A helical minibinder against the ribonuclease VapC

How do you hold on to a protein surface that is part grease and part charge? On our target, the ribonuclease VapC from Bacteria candidate phyla, a mostly helical site mixes leucine, isoleucine and tryptophan with acidic and basic side chains. A binder has to cover the nonpolar parts while finding partners for the polar groups it takes away from water.

Here is the target: MNSVVLDTSVVIKWLNQSSEENIDKADEIMEAALRGKIKLFAPELARYECGNVLLKGKKMNPSEAQIVLGTAYALPITFISESEDMAKETFEIAFGMGITYYDAAFLCLAKKIDATLVTENIKHQAESKGIKVVSLSEYIVVS

And here is the starting binder, a minibinder of 81 residues: MLEELERLRERIERQAPHFSKRTRRNLYRYIAILRLIYEHSEDSGGEDADEVRAQIRRDVKLIKRFADEIGAEAARERRRR

Here is the predicted structure of the unmutated complex.
Amino acid sequence: MNSVVLDTSVVIKWLNQSSEENIDKADEIMEAALRGKIKLFAPELARYECGNVLLKGKKMNPSEAQIVLGTAYALPITFISESEDMAKETFEIAFGMGITYYDAAFLCLAKKIDATLVTENIKHQAESKGIKVVSLSEYIVVS
Amino acid sequence: MLEELERLRERIERQAPHFSKRTRRNLYRYIAILRLIYEHSEDSGGEDADEVRAQIRRDVKLIKRFADEIGAEAARERRRR
């Protein structure tokens, strides 16, 4: 059974469908997780990023946000709190790759649990060859 | 519960003129996700399945309350015209 770390861009696909691109692939992933074929993880940071995307990026009002936040909490994703170990390693990854601490947190989790990071856009593929990173459109569910 | 989720979707469809396009999409999406979760929870059994169903019922109540509020707002607007 494969473990998958979801980038915030993928989680947003289930929360706000402003684009129909890759929604079928995202649903396939969710169904596979519900069937126990894969396990879905994200850093707890992703919850805050989703909230900020809804507030600032999508400019949702509070009534709309209640509906979408309800969806977010229903998703079959295990959110992982940062540990001191993870913070130190996240910093090393961020510093070594010249990326934000926030982006490195996703990579750190994927490395720690030997998971594939699935993202809408591959930003760090060349710098993450010790960590599997796959775009949502190209990810193939395997059990 | 699948019948309840379908009735809820049908209700949202009847109220669609009162929702923005974005709100309609978000409501349909929420209901679709709840349906998927329910359909697969039957294989889990035990307390995890019961907790999943309880959470779905709370989510359905939230959606109904939202729809009630929009319906009441629309009725008030009709009286003012």

Plausible as they may look, all the structures and binding effects here are computed predictions, and none has been measured. The binder faces the target with its second and third helices. We compare each mutant with the parent sequence, meaning the best design up to that point.

We begin in the second helix with Tyr30Asn. The tyrosine lies against the target's Ile67, Gly70 and Thr71. When we examine binding, the predicted result is a gain over the parent sequence. Asparagine hydrogen-bonds to the target's Thr71 and Leu15 backbone while resting on Ile67 and Val68. Neighboring contacts shift too, with the binder's Arg29 now bonding to the backbone of target Lys13. A small amide probably satisfies polar groups here that the ring could not. This mutant becomes the parent sequence.

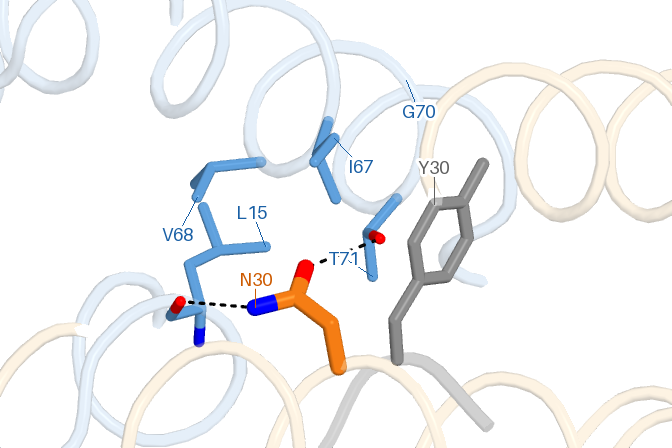
Tyr30Asn, with the old side chain gray, the new one orange, and the target's Leu15, Ile67, Val68, Gly70 and Thr71 blue. Only one of the repeated predictions is pictured each time, with dashes for its possible hydrogen bonds; the text counts only contacts that most of the models share.

Val52Met changes a third-helix residue that has no lasting contact with the target. Versus the parent sequence, it is predicted to bind about equally well. Methionine only grazes the target's Ala74, apparently too little to matter, so valine stays.

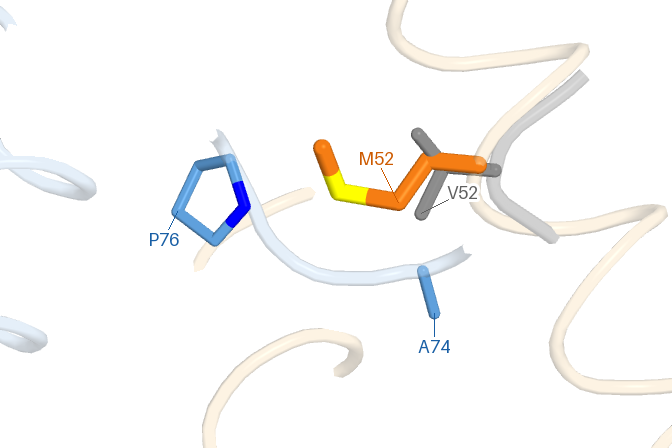
Val52Met near the target's Ala74 and Pro76.

Back in the second helix, His40Gly removes a ring that rests on the target's Leu34. Carrying this mutation, the modelled complex appears less stable. Glycine hardly reaches Leu34, and farther off the binder's Asn30 loses its bond to the target's Leu15 backbone. Lost packing and glycine's poor fit to a helix could both contribute. We keep histidine.

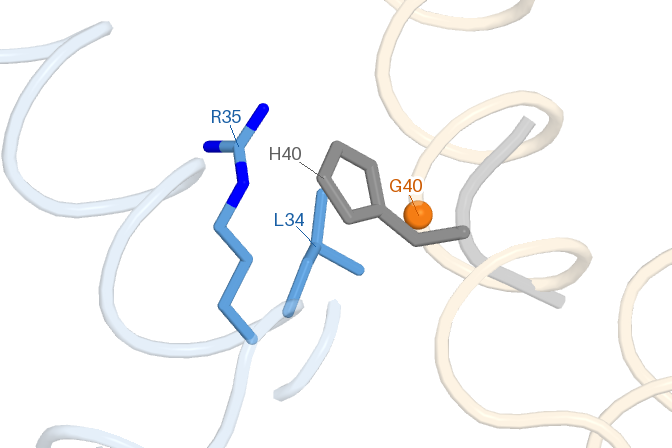
His40Gly beside the target's Leu34 and Arg35.

Next is Ile33Tyr, midway along that helix, where isoleucine sits against the target's Trp14 and Thr71. The predicted consequence for complex formation is a loss. Tyrosine keeps Trp14, reaches Met30 and hydrogen-bonds to Asp27 on the target, but leaves Thr71. Meanwhile the binder's Arg29 and Asn30 lose their bonds to the target backbone. The larger ring seems to gain its contacts at its neighbors' expense, and isoleucine stays.

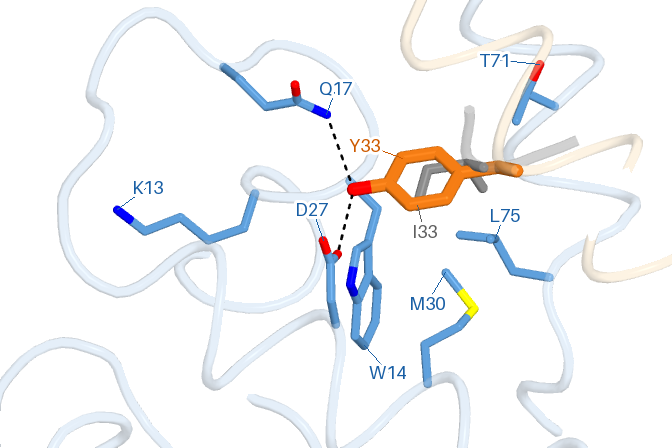
Ile33Tyr among target residues including Trp14, Asp27, Met30 and Thr71.

Leu62Gly takes away a third-helix side chain that leans on the target's Gln66 and Ile67. For binding, the computed result is rough parity with the parent sequence. Glycine has no persistent contact, which suggests that the leucine's packing contributes little. With nothing gained, the parent is unchanged.

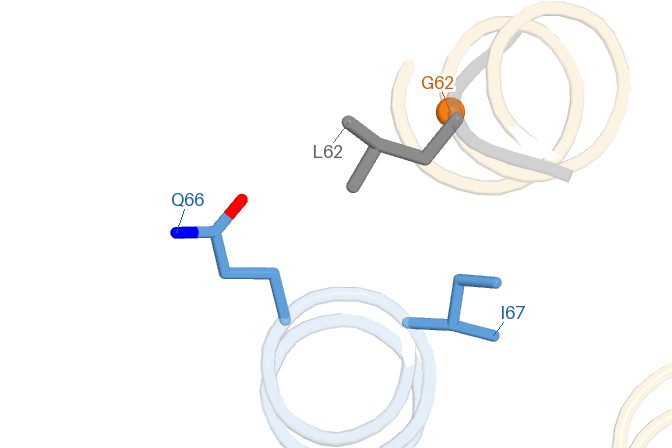
Leu62Gly opposite the target's Gln66 and Ile67.

Farther along, Glu69Ala replaces a glutamate that just brushes the target's Ser63. Against the parent sequence, this mutant is expected to bind about as well. Alanine loses that touch, and a little packing by the binder's Leu36 and Leu62 goes too. The position looks peripheral, and we leave it as glutamate.

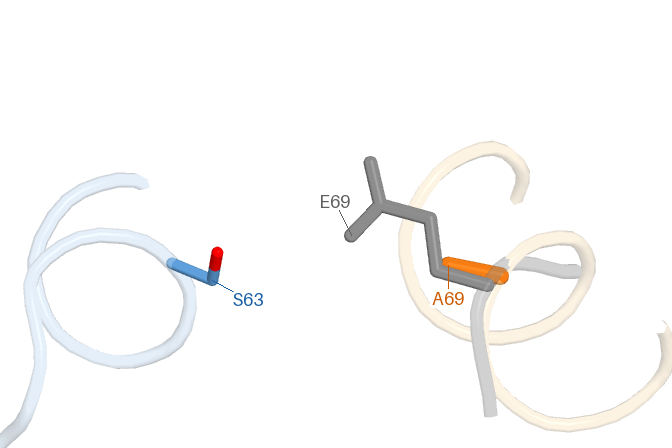
Glu69Ala near the target's Ser63.

Asn30Gln lengthens the amide that bonds to the target's Leu15 backbone and Thr71. With it, the modelled complex appears far less stable. Yet glutamine keeps those bonds and adds another to the backbone of target Trp14. The cost may lie elsewhere: the binder's Arg22 loses its salt bridge to target Glu64, and its Arg29 comes away from target Trp14 and Gln17. One extra methylene may be enough to shift the helix. Asparagine stays.

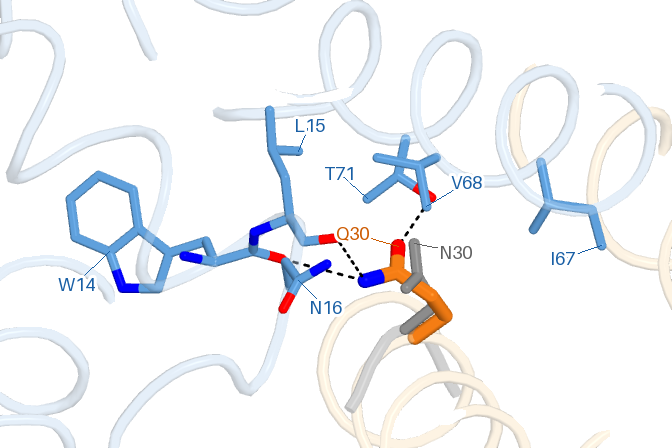
Asn30Gln with target residues including Trp14, Leu15, Ile67 and Thr71.

Now take Leu36Met, in the second helix, where leucine touches the target's Met30, Glu31 and Leu34. The computed effect on complex formation is essentially nil. Methionine keeps Met30 and Leu34 and exchanges Glu31 for Asp27. One nonpolar side chain seems to do the other's job, so we retain leucine.

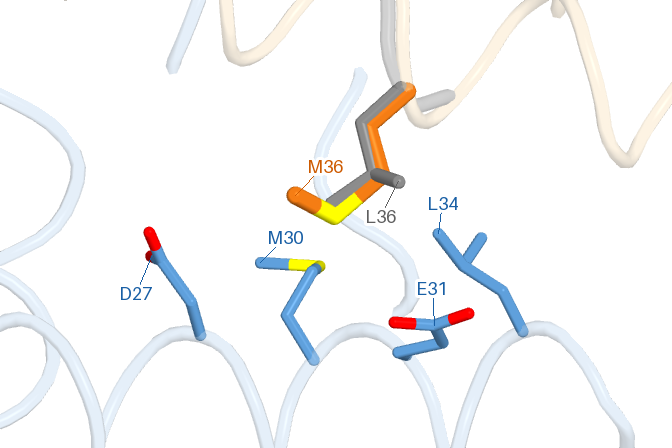
Leu36Met facing the target's Asp27, Met30, Glu31 and Leu34.

Near the start of that helix we have Arg22Asn. Arginine forms a salt bridge with the target's Glu64 and a hydrogen bond to its Lys58 backbone. Here the binding prediction is a loss relative to the parent sequence. Asparagine makes no stable contact, presumably because it lacks both the reach and the charge. We keep arginine.

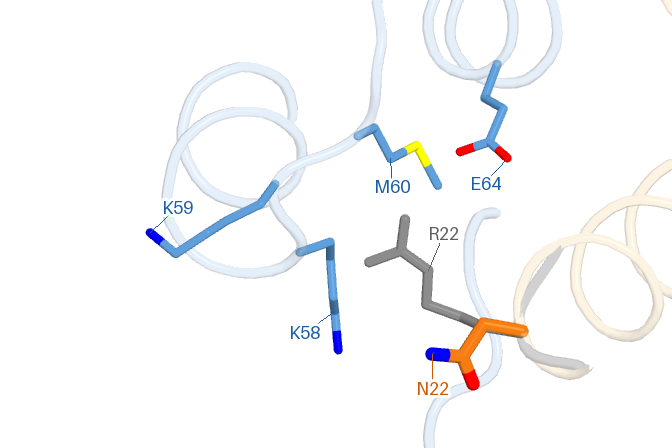
Arg22Asn near the target's Lys58, Lys59, Met60 and Glu64.

Arg29Met changes another second-helix arginine, which lies along the target's Trp14, Gln17 and Ile23, bonds to the Lys13 backbone and pairs with Asp27. Versus the parent sequence, the mutant is predicted to bind far worse. No reliable bound arrangement emerges, so there are no new contacts to describe. Methionine can mimic arginine's nonpolar stem but not its charged, hydrogen-bonding tip, which is the likely problem. Arginine stays.

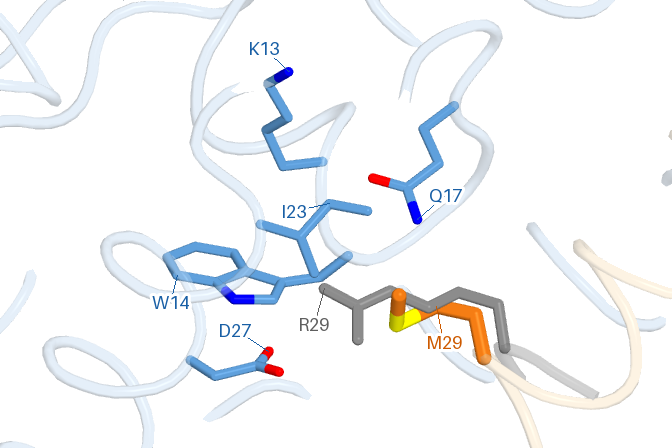
Arg29Met with the target's Lys13, Trp14, Gln17, Ile23 and Asp27.

With Leu62Met we return to the leucine on the target's Gln66 and Ile67. The modelled complex appears about as stable as the parent's. Methionine covers the same residues, but since even glycine is tolerated, that contact probably counts for little. We do not carry it forward.

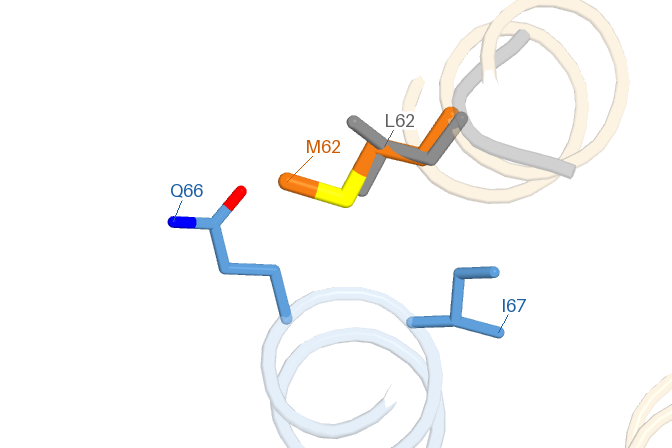
Leu62Met against the target's Gln66 and Ile67.

Ile37Asn alters a second-helix residue nestled among the target's Leu34, Ala74 and Leu75. The predicted consequence for complex formation is a large loss, and the binder can no longer be placed with confidence. Burying an amide among hydrocarbon side chains would cost it its water without offering good partners, so this patch likely needs a nonpolar residue. We keep isoleucine.

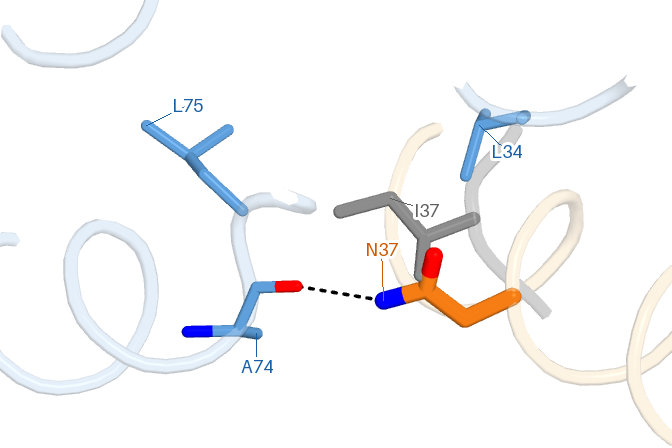
Ile37Asn amid the target's Leu34, Ala74 and Leu75.

In the third helix, Gln55Asn shortens a side chain that hydrogen-bonds to the backbone of the target's Gly70 and rests on Tyr73 and Ala74. When we look at binding, the computed result is a large loss. Asparagine merely skims Tyr73 and makes no bond to Gly70. The amide is the same but apparently cannot reach, so glutamine stays.

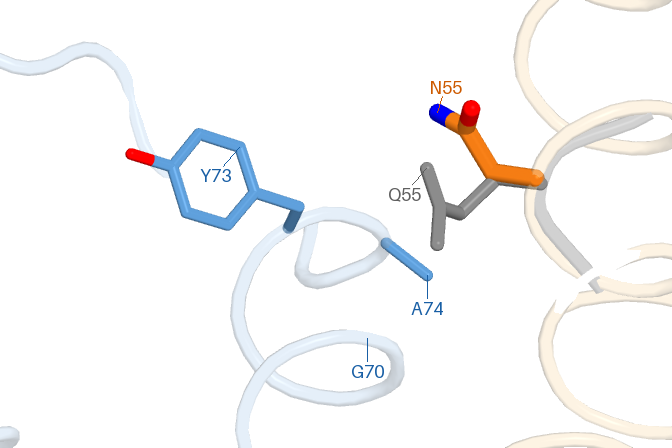
Gln55Asn beside the target's Gly70, Tyr73 and Ala74.

Gln55Phe puts a ring in place of that same glutamine, over the target's Gly70, Tyr73 and Ala74. Compared with the parent sequence, it is predicted to bind far worse. Phenylalanine contacts only Ala74, and new bonds from the binder's Asp59 to target Thr71 do not compensate. Both replacements lose the Gly70 bond and the fit against Tyr73, suggesting that length and hydrogen bonding matter together. Again we keep glutamine.

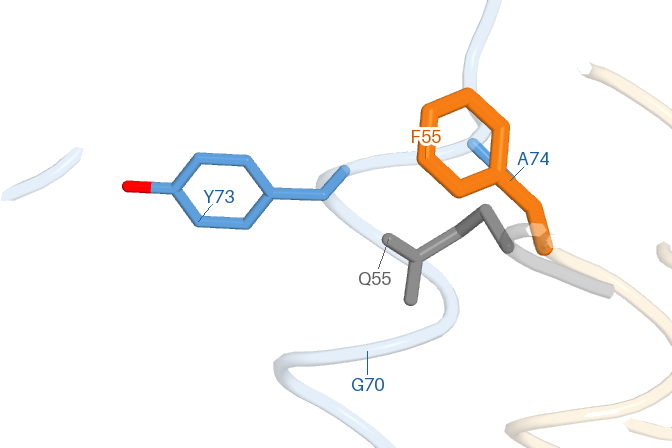
Gln55Phe beside the target's Gly70, Tyr73 and Ala74.

Later in that helix, Phe66His changes a ring that covers the target's Ser63, Glu64 and Ile67. Carrying it, the modelled complex appears less stable. Histidine still touches Ser63 and Ile67, but both it and the binder's Thr23 lose contact with Glu64. A smaller, more polar ring probably covers this surface less well, and phenylalanine stays.

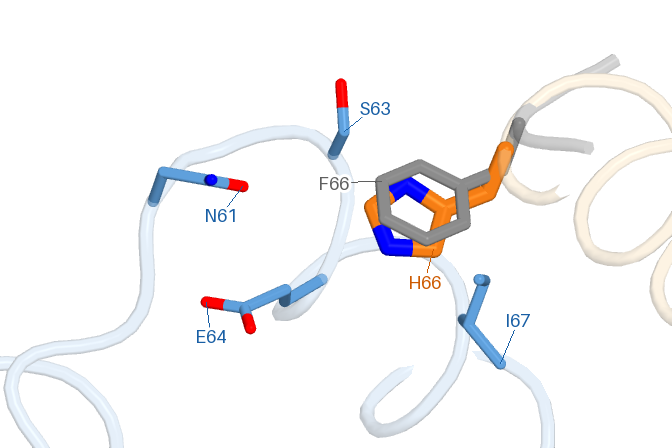
Phe66His with the target's Asn61, Ser63, Glu64 and Ile67.

Leu62Phe offers an aromatic ring where leucine meets the target's Gln66 and Ile67. The predicted effect on complex formation is negligible. Phenylalanine touches Gln66 alone. With glycine and methionine also neutral, this position seems largely indifferent to its side chain, and we leave the leucine.

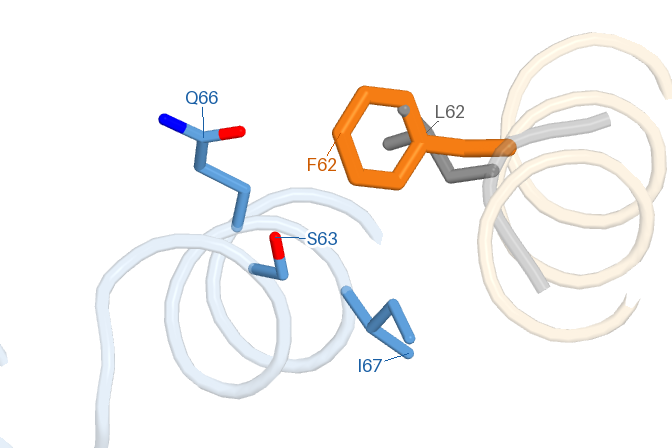
Leu62Phe near the target's Ser63, Gln66 and Ile67.

Asp59Thr sits in the middle of the third helix, where aspartate lies against the target's Gly70. For binding, the prediction is a gain over the parent sequence. Threonine keeps that contact, hydrogen-bonds to the Gly70 backbone and adds packing against target Ile67. Its hydroxyl can donate to a carbonyl, which a charged aspartate cannot, and its methyl group suits the nonpolar neighbor. That plausibly explains the gain, and this mutant becomes the parent sequence.

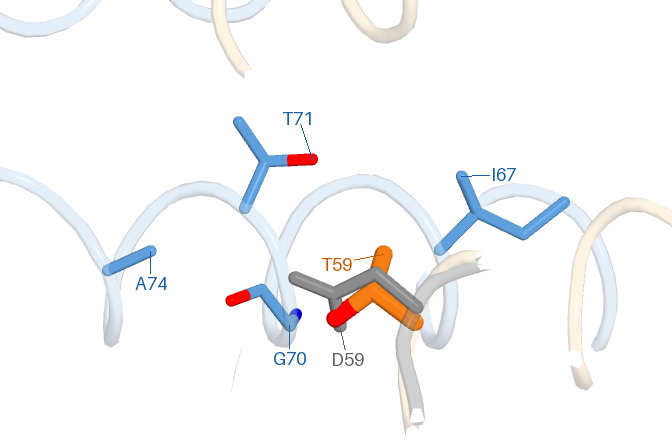
Asp59Thr with the target's Ile67, Gly70, Thr71 and Ala74.

In this new parent, Leu36Ile changes a leucine that rests on the target's Leu34. The mutant is predicted to bind about equally well. Isoleucine only lightly touches the target's Glu31 and Leu34. As methionine is also neutral here, the exact packing seems unimportant, and leucine stays.

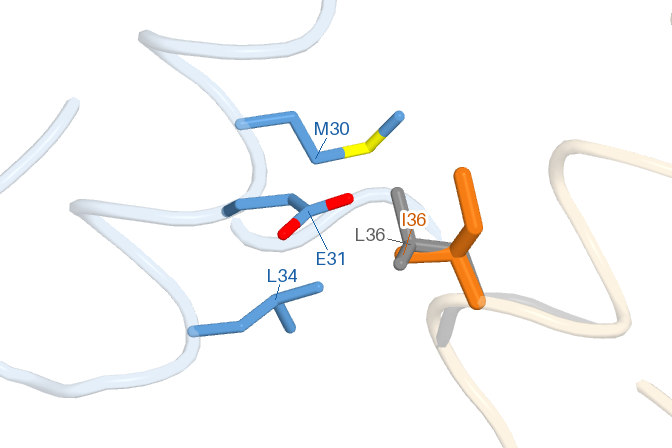
Leu36Ile facing the target's Met30, Glu31 and Leu34.

The best design therefore carries Tyr30Asn and Asp59Thr. It is predicted to bind far better than the starting binder, with a confidently modelled interface.

Here is its sequence: MLEELERLRERIERQAPHFSKRTRRNLYRNIAILRLIYEHSEDSGGEDADEVRAQIRRTVKLIKRFADEIGAEAARERRRR

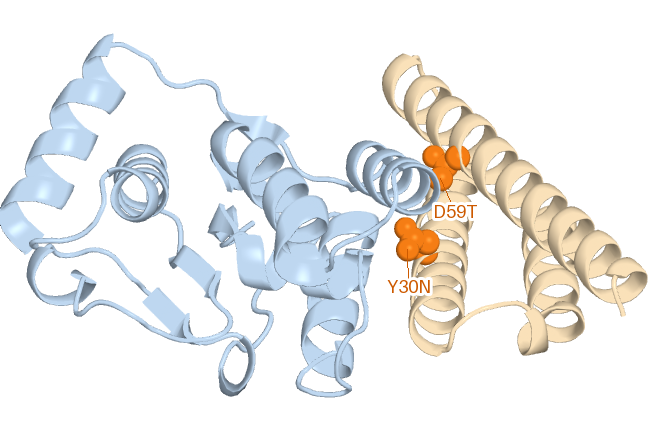
The whole final complex, with the target pale blue, the binder pale orange and the side chains that differ from the start as orange spheres.

So what does this target want? The predictions favor polar side chains of just the right length, several of them bonding to the target's backbone. On the binder, that means Asn30 for the target's Leu15 and Thr71, and Gln55 and Thr59 for its Gly70. They favor long, positively charged side chains at binder positions 29 and 22, arginines that pair with the target's Asp27 and Glu64 and bond to its backbone as well.

They also favor nonpolar cover: the binder's Ile37 in the patch formed by target Leu34, Ala74 and Leu75, its compact Ile33 on target Trp14, and its Phe66 over target Ile67, with the ring of binder His40 resting on target Leu34. Binder positions 36, 52, 62 and 69 tolerate the changes tried but gain nothing from them.

What the predictions disfavor is removing either arginine, making position 37 or 66 more polar, putting glycine at 40, or placing a bulky ring at 30, 33 or 55. Above all, avoid treating asparagine and glutamine as interchangeable: in these models, position 30 wants the shorter amide and position 55 the longer.